The antibody covered a surface of a DUF721 domain-containing protein from Hydrogenophaga sp. made of two helical stretches, a short piece of strand and the loops beside them. Charged side chains lay there among small and aliphatic ones. All the structures and binding outcomes here came from computation, and none was measured.

Target sequence: MAVPRTPGCFSLQEAVGAAPALAQLRERADASRRCLELVRPMLPPGLRQQVLAGPIGDGEWCLLVSHAAAAAKLRQLVPAMCDALHANGAQVSAIRIKVQTVGR

Starting Fv: VH: EVQLVESGGGLVQPGGSLRLSCAASGYISKFSGINWVRQAPGKGLEWVGWISIGSRRATYAADFKRRFTFSLDTSKSTAYLQMNSLRAEDTAVYYCAKPGSFDFSGKTTLDVWGQGTLVTVSS VL: DIQMTQSPSSLSASVGDRVTITCSASQDISSVLNWYQQKPGKAPKVLIYFASSLESGVPSRFSGSGSGTDFTLTISSLQPEDFATYYCQQGYIFPWTFGQGTKVEIK

Predicted starting complex, target first:
């Protein structure tokens, strides 16, 4: 089922929507990177290199890790990570940890 | 507009105790936490520690861990600093401060400070 | 504990001068470094957070740079209202620590 189109409305929305969406994507990426930097010092040294900043939004922050053992260690640190984020004003209500292949 | 007001400072003898208050003009439950920072006369800033509003966990700089205690009364929108076994070197202006919002705009600082309350420890 | 060392401890400059203050951390703090301005009798006011991000309402003549262990606060054209003491502060590892301060005096 095709969505009804009014030629002017879709063209205008597409042009306007692209710029705000790109800006918000950059803002979220910057926020996620900053959250990672705030929690990085509490991670064991070997774990620090296996963690990447993931998606952030709606009060949730995702951390990406290379394997399940790393994820298990990170889950034990979640209360401390939340404290570090909150000390710096980050209002993250949940940290999600996902296992993925990670680059450095 | 959020405001923080410290109170409870004054003159106290060495070994004495004093409780400072940090009253927030809004709902303190909306803050991530309250920090305490002190400044001895003519000296720089020294972080005393902080308490998380959500978790109620406190972290203290090492020198204060055994003598100072943070607490909260959210019904009064007030944080407290209990100081025990006071020493002359504890003489300072004591500030409370809150972290700024990290609402994904990227602002992470101690963005609101009270005006401070003076604690003088002298015989 | 991470020691923060500012340089210089004080300076005198004329209105319009470019002023540079440095801050060195005793170990890597990534970019988790803030700058505060404090005028006599007042509480500190944040200028820069996360090493280089300008706080809302702070004049654009203030800027910050650096990462790791070495950081710089720059005032591109000093104004009379910039007479104050400036502090850096790391928020990377508890306990949070401040530099000793840099007093900026107008000639």
């Amino acid at each position: 089922m095709a969505v009804p189109r009014t030629p002017g409305c879709f063209s205008l929305q597409e042009a306007v929507g692209a710029a705000p969406a790109l800006a918000q994507l950059r803002e979220r990426a910057d926020a996620s990177r900053r959250c990672l930097e705030l929690v990085r010092p509490m991670l064991p040294p070997g774990l620090r290199q296996q963690v990447l900043a993931g998606p952030i939004g709606d009060g949730e922050w995702c951390l990406l890790v290379s394997h399940a053992a790393a994820a298990a260690k990170l889950r034990q640190l979640v209360p401390a990570m939340c404290d570090a984020l909150h000390a710096n004003g980050a209002q993250v209500s949940a940290i999600r940890i996902k296992v993925q292949t990670v680059g450095r | 507009e959020v405001q923080l007001v410290e109170s409870g400072g004054g003159l106290v003898q060495p070994g004495g105790s004093l409780r400072l208050s940090c009253a927030a003009s809004g709902y303190i439950s909306k803050f991530s936490g309250i920090n305490w920072v002190r400044q001895a006369p003519g000296k720089g800033l020294e972080w005393v520690g902080w308490i998380s509003i959500g978790s109620r966990r406190a972290t203290y700089a090492a020198d204060f861990k055994r003598r100072f205690t943070f607490s909260l009364d959210t019904s009064k929108s007030t944080a407290y600093l209990q100081m025990n076994s006071l020493r002359a070197e504890d003489t300072a202006v004591y500030y409370c401060a809150k972290p700024g919002s990290f609402d994904f705009s990227g602002k992470t600082t101690l963005d609101v400070w009270g005006q401070g309350t003076l604690v003088t420890v002298s015989s | 504990d991470i020691q923060m060392t500012q340089s210089p401890s004080s300076l005198s400059a004329s209105v319009g001068d470019r002023v540079t203050i440095t801050c060195s951390a005793s170990q890597d703090i990534s970019s988790v470094l803030n700058w505060y301005q404090q005028k006599p009798g007042k509480a500190p006011k944040v200028l820069i957070y996360f090493a280089s991000s300008l706080e809302s309402g702070v004049p654009s003549r203030f800027s910050g740079s650096g990462s790791g262990t070495d950081f710089t606060l720059t005032i591109s054209s000093l104004q009379p209202e910039d007479f104050a003491t400036y502090y850096c502060q790391q928020g990377y590892i508890f306990p949070w620590t401040f530099g000793q301060g840099t007093k900026v005096e107008i000639k």

Numbering runs sequentially along each chain, without an antibody scheme. Antibody residues are marked heavy or light, and unmarked ones belong to the target. At the start, heavy CDR-H2 faced D83, H86 and A87, while CDR-H3 reached from N88 and G89 across to A31 and I56. The light chain covered R34, E37, L38 and P41 and also met A87 and N88. Each mutant was made from, and compared with, the best design so far, which I call the template.

The heavy T108K/D111E mutant was predicted to bind more avidly than the starting design, and became the template. Heavy T108 had rested against N88, but the lysine made no lasting contact, nor did either acid at heavy 111. The differences lay elsewhere in CDR-H3: heavy S101 settled against G89 and hydrogen-bonded to Q91, while heavy P99 left A87 and heavy F102 left R34. I suspect the loop resettled, though neither change could be credited alone.

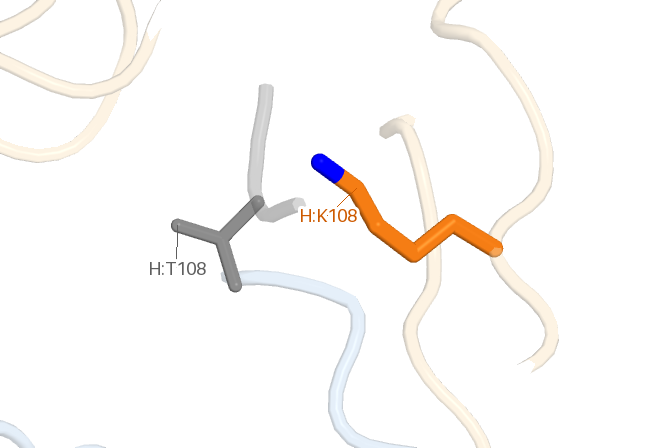
Heavy T108K, with no target residue near enough to draw; in all close-ups the old side chain is gray, the new one orange and the target's residues blue. Only one of the repeated predictions is pictured each time, with dashes for its possible hydrogen bonds; the text counts only contacts that most of the models share.

For light F50Y, the predicted verdict on binding was strongly unfavorable, and the template stood. The CDR-L2 phenylalanine had lain against R34, E37 and L38, and with tyrosine no reliable complex emerged. Since the two differ only by a hydroxyl, the site may have had no room, or no partner, for a polar tip.

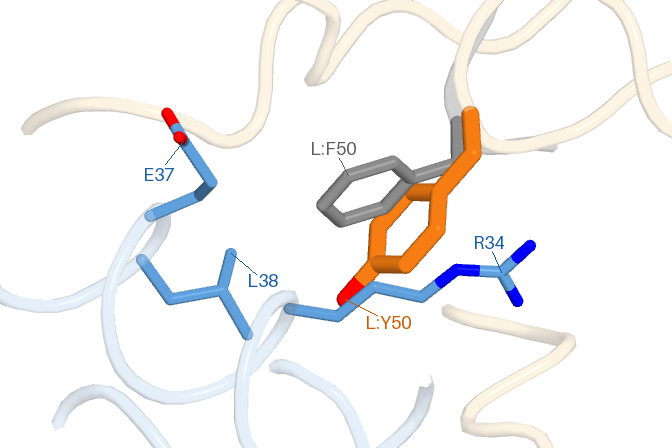
Light F50Y beside R34, E37 and L38.

By prediction, light Y49E bound about as well as the template, and was not kept. This framework tyrosine had only grazed R34. A glutamate might have paired with the arginine, but it made no lasting contact, so little appeared to be lost or gained.

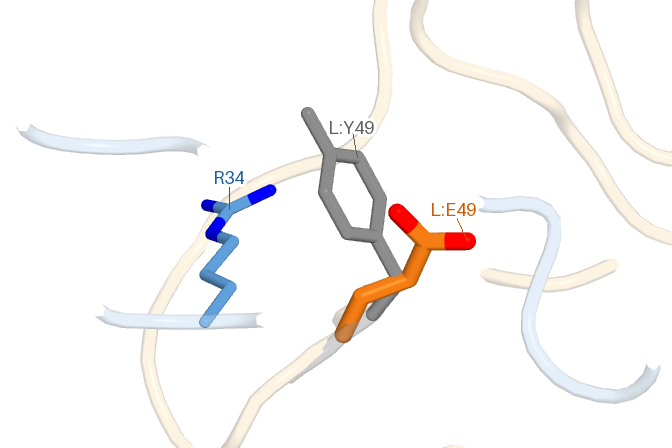
Light Y49E near R34.

Heavy F104Y came out favorable for modelled binding and was carried forward. The CDR-H3 phenylalanine had lain against I56, G57, G59, Q91 and V92, with a backbone hydrogen bond to R28. The tyrosine stayed on I56 and G57, leaned on R28 and A31, and hydrogen-bonded to the backbone of G59 and Q91. Nearby, heavy F102 picked up R34 and L38, although it and heavy S101 lost their hydrogen bonds to Q91. Exposed backbone offers partners for a hydroxyl, which probably explains why tyrosine suited this spot.

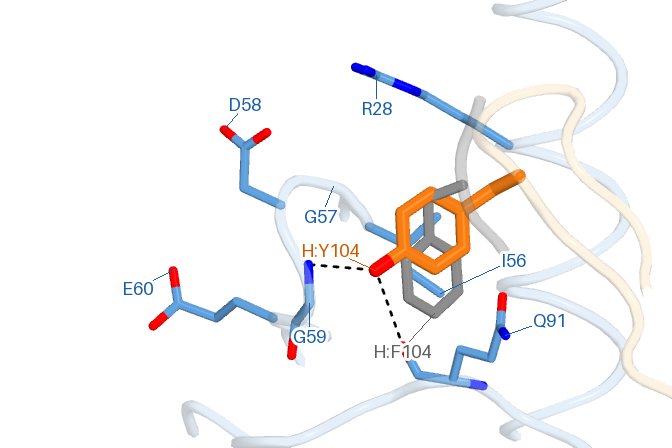
Heavy F104Y among R28, I56, G57, D58, G59 and Q91.

Between heavy D103P and the template, the predicted advantage lay heavily with the template. The aspartate had only brushed E27 and Q91, yet the proline mutant could not be placed with confidence. Such slight contacts did not explain the loss. Proline restricts the backbone and removes an amide hydrogen, so it may have distorted the loop between heavy F102 and Y104.

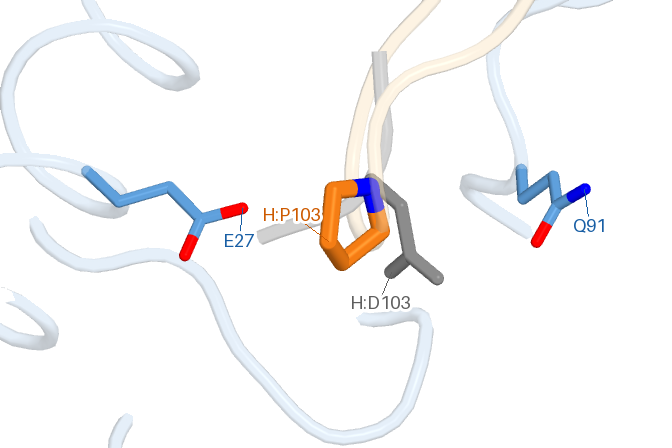
Heavy D103P near E27 and Q91.

The heavy Y104S/light G91F mutant was expected to lose affinity, and was set aside. The serine still touched I56 and G57 and hydrogen-bonded to the backbone of D58 and G59, but no longer reached R28 or A31. In CDR-L3, the phenylalanine pressed on L38 and N88 but lacked the glycine's backbone hydrogen bond to N88, and light V32 came off L38. Losing one ring or crowding in the other could each have been responsible.

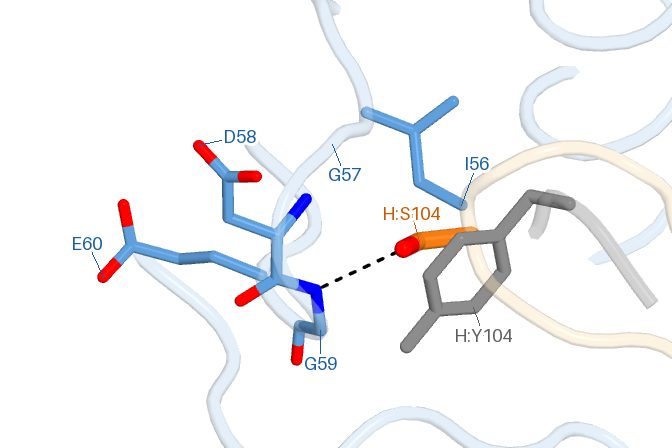
Heavy Y104S beside I56, G57, D58, G59 and E60.

Heavy S55D/light G91S was computed to bind far less avidly than the template, and was dropped. No dependable arrangement of the complex was found. Heavy S55 had sat at the edge of D83, and light G91 had bonded to N88 through its backbone. An aspartate beside D83 would set two negative charges together, which made it my main suspect, but the changes were not tested separately.

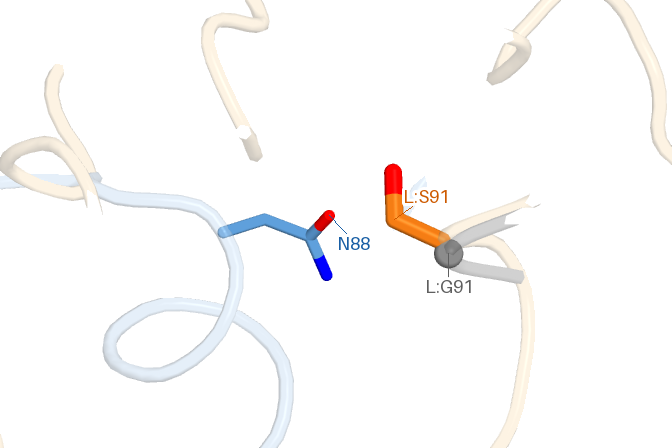
Light G91S beside N88, laid onto the template's pose.

With heavy S105G/light F50L, the computed verdict was strongly unfavorable, so the template remained. Heavy S105 had made no lasting contact, whereas light F50 had covered R34 and L38, and the mutant found no convincing fit. Glycine could have loosened CDR-H3, or leucine could have been a poor substitute for the ring.

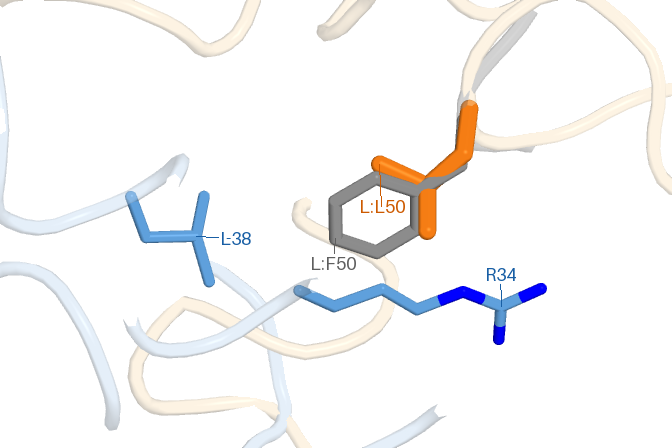
Light F50L from the double mutant beside R34 and L38, laid onto the template's pose.

Light F50L alone was predicted to bind much less avidly than the template, and was also discarded. Again there was no reliable complex, so this change was sufficient without the glycine. Being hydrophobic was apparently not enough here. A flat ring can lie along an arginine while touching a neighboring leucine, which a shorter, branched side chain would do less well.

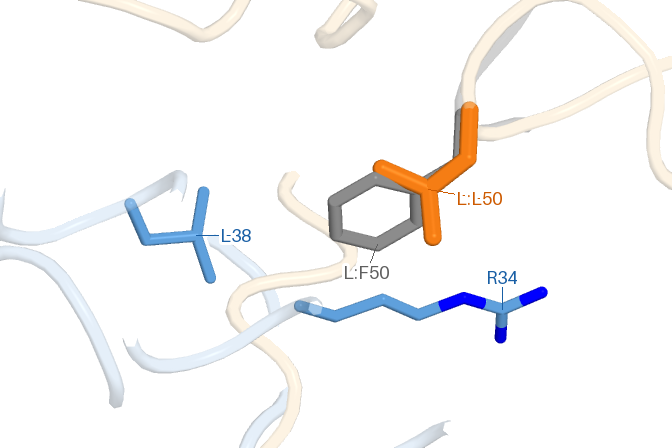
Light F50L alone beside R34 and L38, laid onto the template's pose.

The modelled effect of heavy F31K on binding was favorable, and this mutant became the template. The CDR-H1 phenylalanine had had no regular partner on the target, but the lysine lay along H86, Q91, V92 and S93. In exchange, heavy S32 gave up H86 and heavy Y104 lost its bond to the Q91 backbone. No salt bridge appeared, so the benefit probably came from a long, flexible side chain fitting a fairly polar surface.

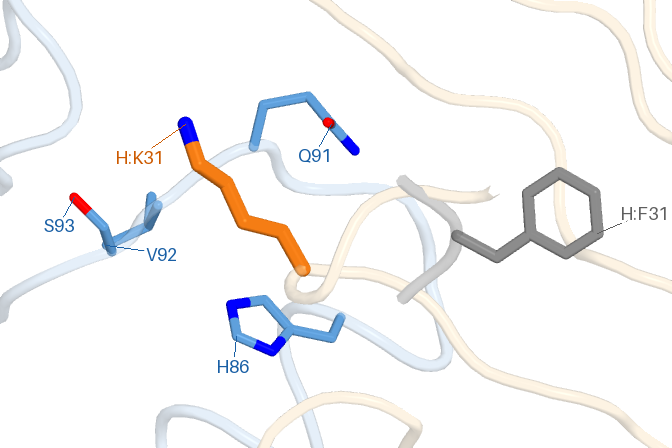
Heavy F31K beside H86, Q91, V92 and S93.

Light F50D against the template gave the template a large predicted advantage, and nothing was carried forward. The packing on R34 and L38 gave way to no credible complex at all. Aspartate might seem a natural partner for R34, but it is short, offers L38 little nonpolar surface and would sit near E37. Taken with tyrosine and leucine, this suggested a need for a plain aromatic ring.

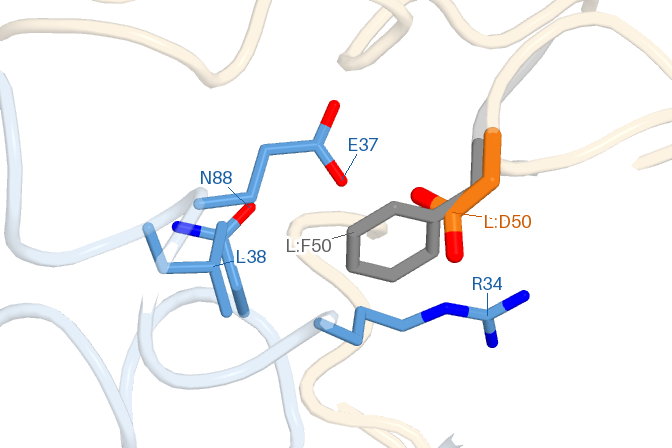
Light F50D with R34, E37, L38 and N88, laid onto the template's pose.

Heavy S29H/F102L was computed to lose affinity, and was not retained. Heavy 29 just skimmed Q91 as either serine or histidine. Heavy F102, however, had sat among A31, R34, G89 and A90, with a main-chain hydrogen bond to G89, and the leucine had none of this, merely brushing Q91. Small gains, such as a bond from heavy K31 to S93, did not compensate. The missing ring was the likelier cause, though it was not isolated.

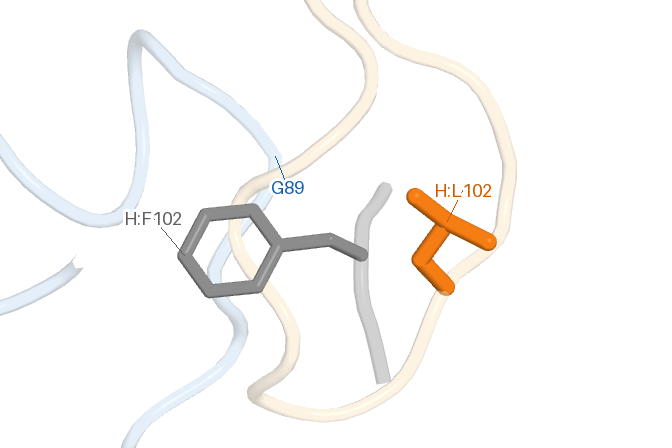
Heavy F102L near G89.

Light I93H was predicted to bind less avidly than the template, which stayed in place. Both side chains rested on P41 from CDR-L3, so the local contacts explained little. Isoleucine may simply have matched the nonpolar proline ring better. Heavy K108 also came close to R34 in this mutant, and those like charges may have contributed.

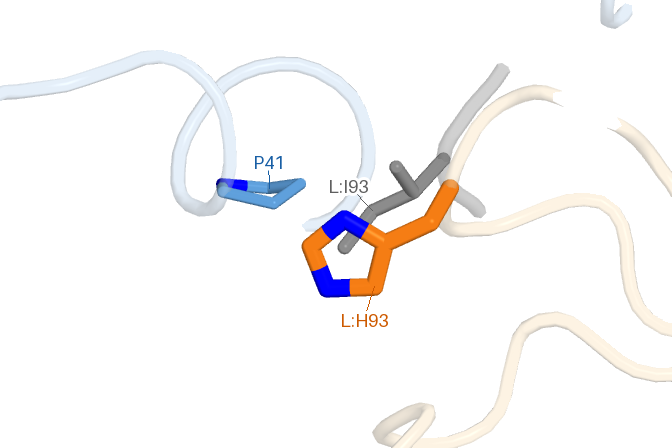
Light I93H against P41.

For light S31A/S53R, the binding prediction was strongly unfavorable, and both changes were left behind. Light S31 had hydrogen-bonded to E37, including through its backbone, whereas the alanine made no lasting contact, and light S30 and V32 also came off E37. Light S53 had lain at the fringe of R34, and the arginine pressed a positive charge against it. Lost hydrogen bonding and added repulsion probably both counted, in unknown shares.

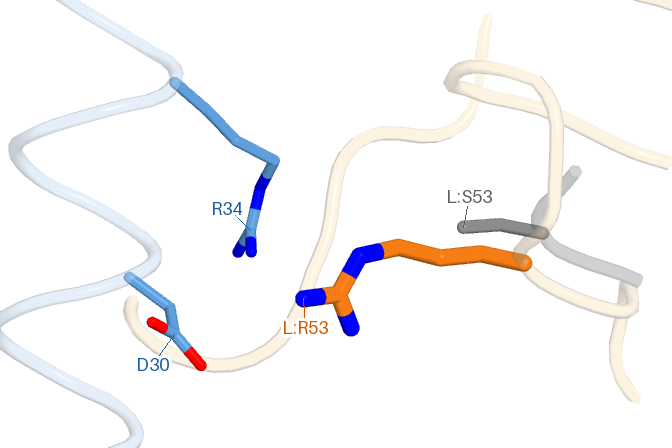
Light S53R near D30 and R34.

Heavy L110R/light G91N was expected to bind more avidly than the template, and replaced it. The asparagine kept the glycine's backbone hydrogen bond to N88 and added a side-chain bond and packing there, as suits two amides that can each donate and accept. Heavy W50 also gained contact with D83. Heavy 110 had no lasting target contact before or after, so the contacts pointed to the asparagine, although an indirect contribution from the arginine remained possible.

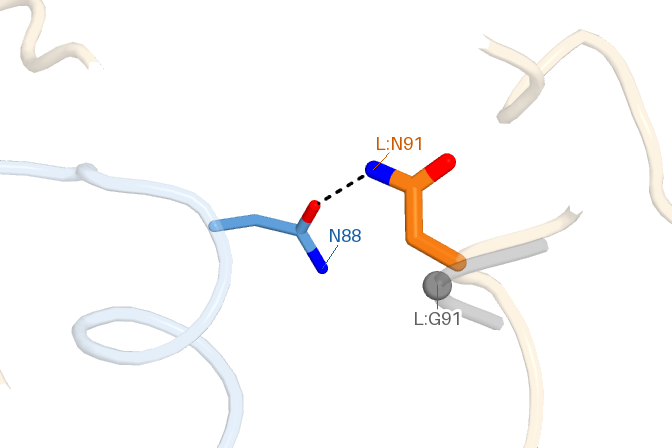
Light G91N beside N88.

Heavy S29T/R57H was neutral for predicted binding, and the template was kept. Threonine, like serine, only skimmed Q91. In CDR-H2, heavy R57 had formed a salt bridge with D83 and a hydrogen bond to the P79 backbone. The histidine hydrogen-bonded to D83 instead, and heavy S52 joined in, perhaps making up for the lost charge pair.

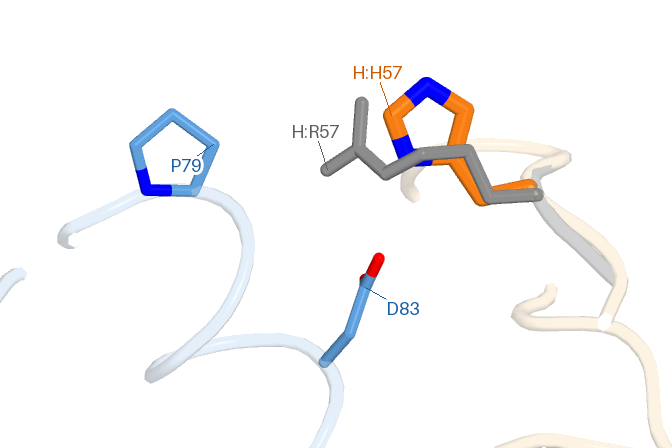
Heavy R57H beside P79 and D83.

The best design overall carried heavy F31K/F104Y/T108K/L110R/D111E and light G91N. It was predicted to bind far better than the starting Fv, with a confidently modelled interface in which heavy Y104 now hydrogen-bonded to D58.

Final Fv: VH: EVQLVESGGGLVQPGGSLRLSCAASGYISKKSGINWVRQAPGKGLEWVGWISIGSRRATYAADFKRRFTFSLDTSKSTAYLQMNSLRAEDTAVYYCAKPGSFDYSGKKTREVWGQGTLVTVSS VL: DIQMTQSPSSLSASVGDRVTITCSASQDISSVLNWYQQKPGKAPKVLIYFASSLESGVPSRFSGSGSGTDFTLTISSLQPEDFATYYCQQNYIFPWTFGQGTKVEIK

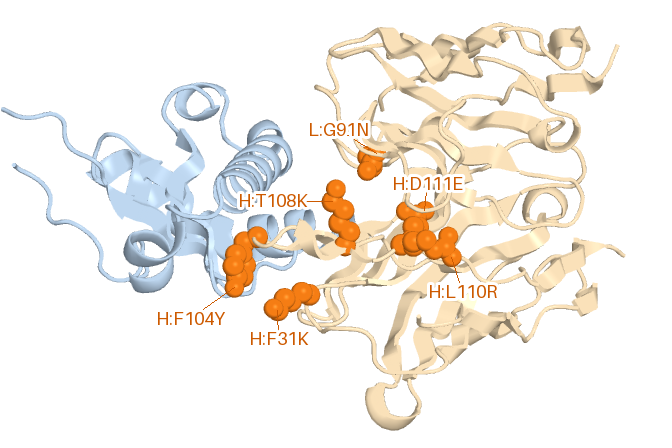
The whole final complex, with the target pale blue, the antibody pale orange and the side chains that differ from the start as orange spheres.

What the predictions favored on this target was aromatic packing surrounded by well-placed polar groups. Light 50 needed phenylalanine against R34 and L38, with tyrosine, leucine and aspartate all faring badly. CDR-H3 did best with phenylalanine at heavy 102, between A31, R34 and the G89 loop, and tyrosine at heavy 104, by I56 and G57. Lysine at heavy 31 suited the surface from H86 to S93, and isoleucine at light 93 suited P41. Heavy W50 and light W96 covered A87 but were never varied. Hydrogen-bonding partners were favored for E37 (light S30 and S31), N88 (light N91) and D83 (heavy S55, with arginine or histidine at heavy 57). The predictions argued against proline at heavy 103 and, less certainly because those changes came in pairs, against smaller side chains at heavy 102 and 104, a bulky ring at light 91, an acid facing D83 or a base facing R34.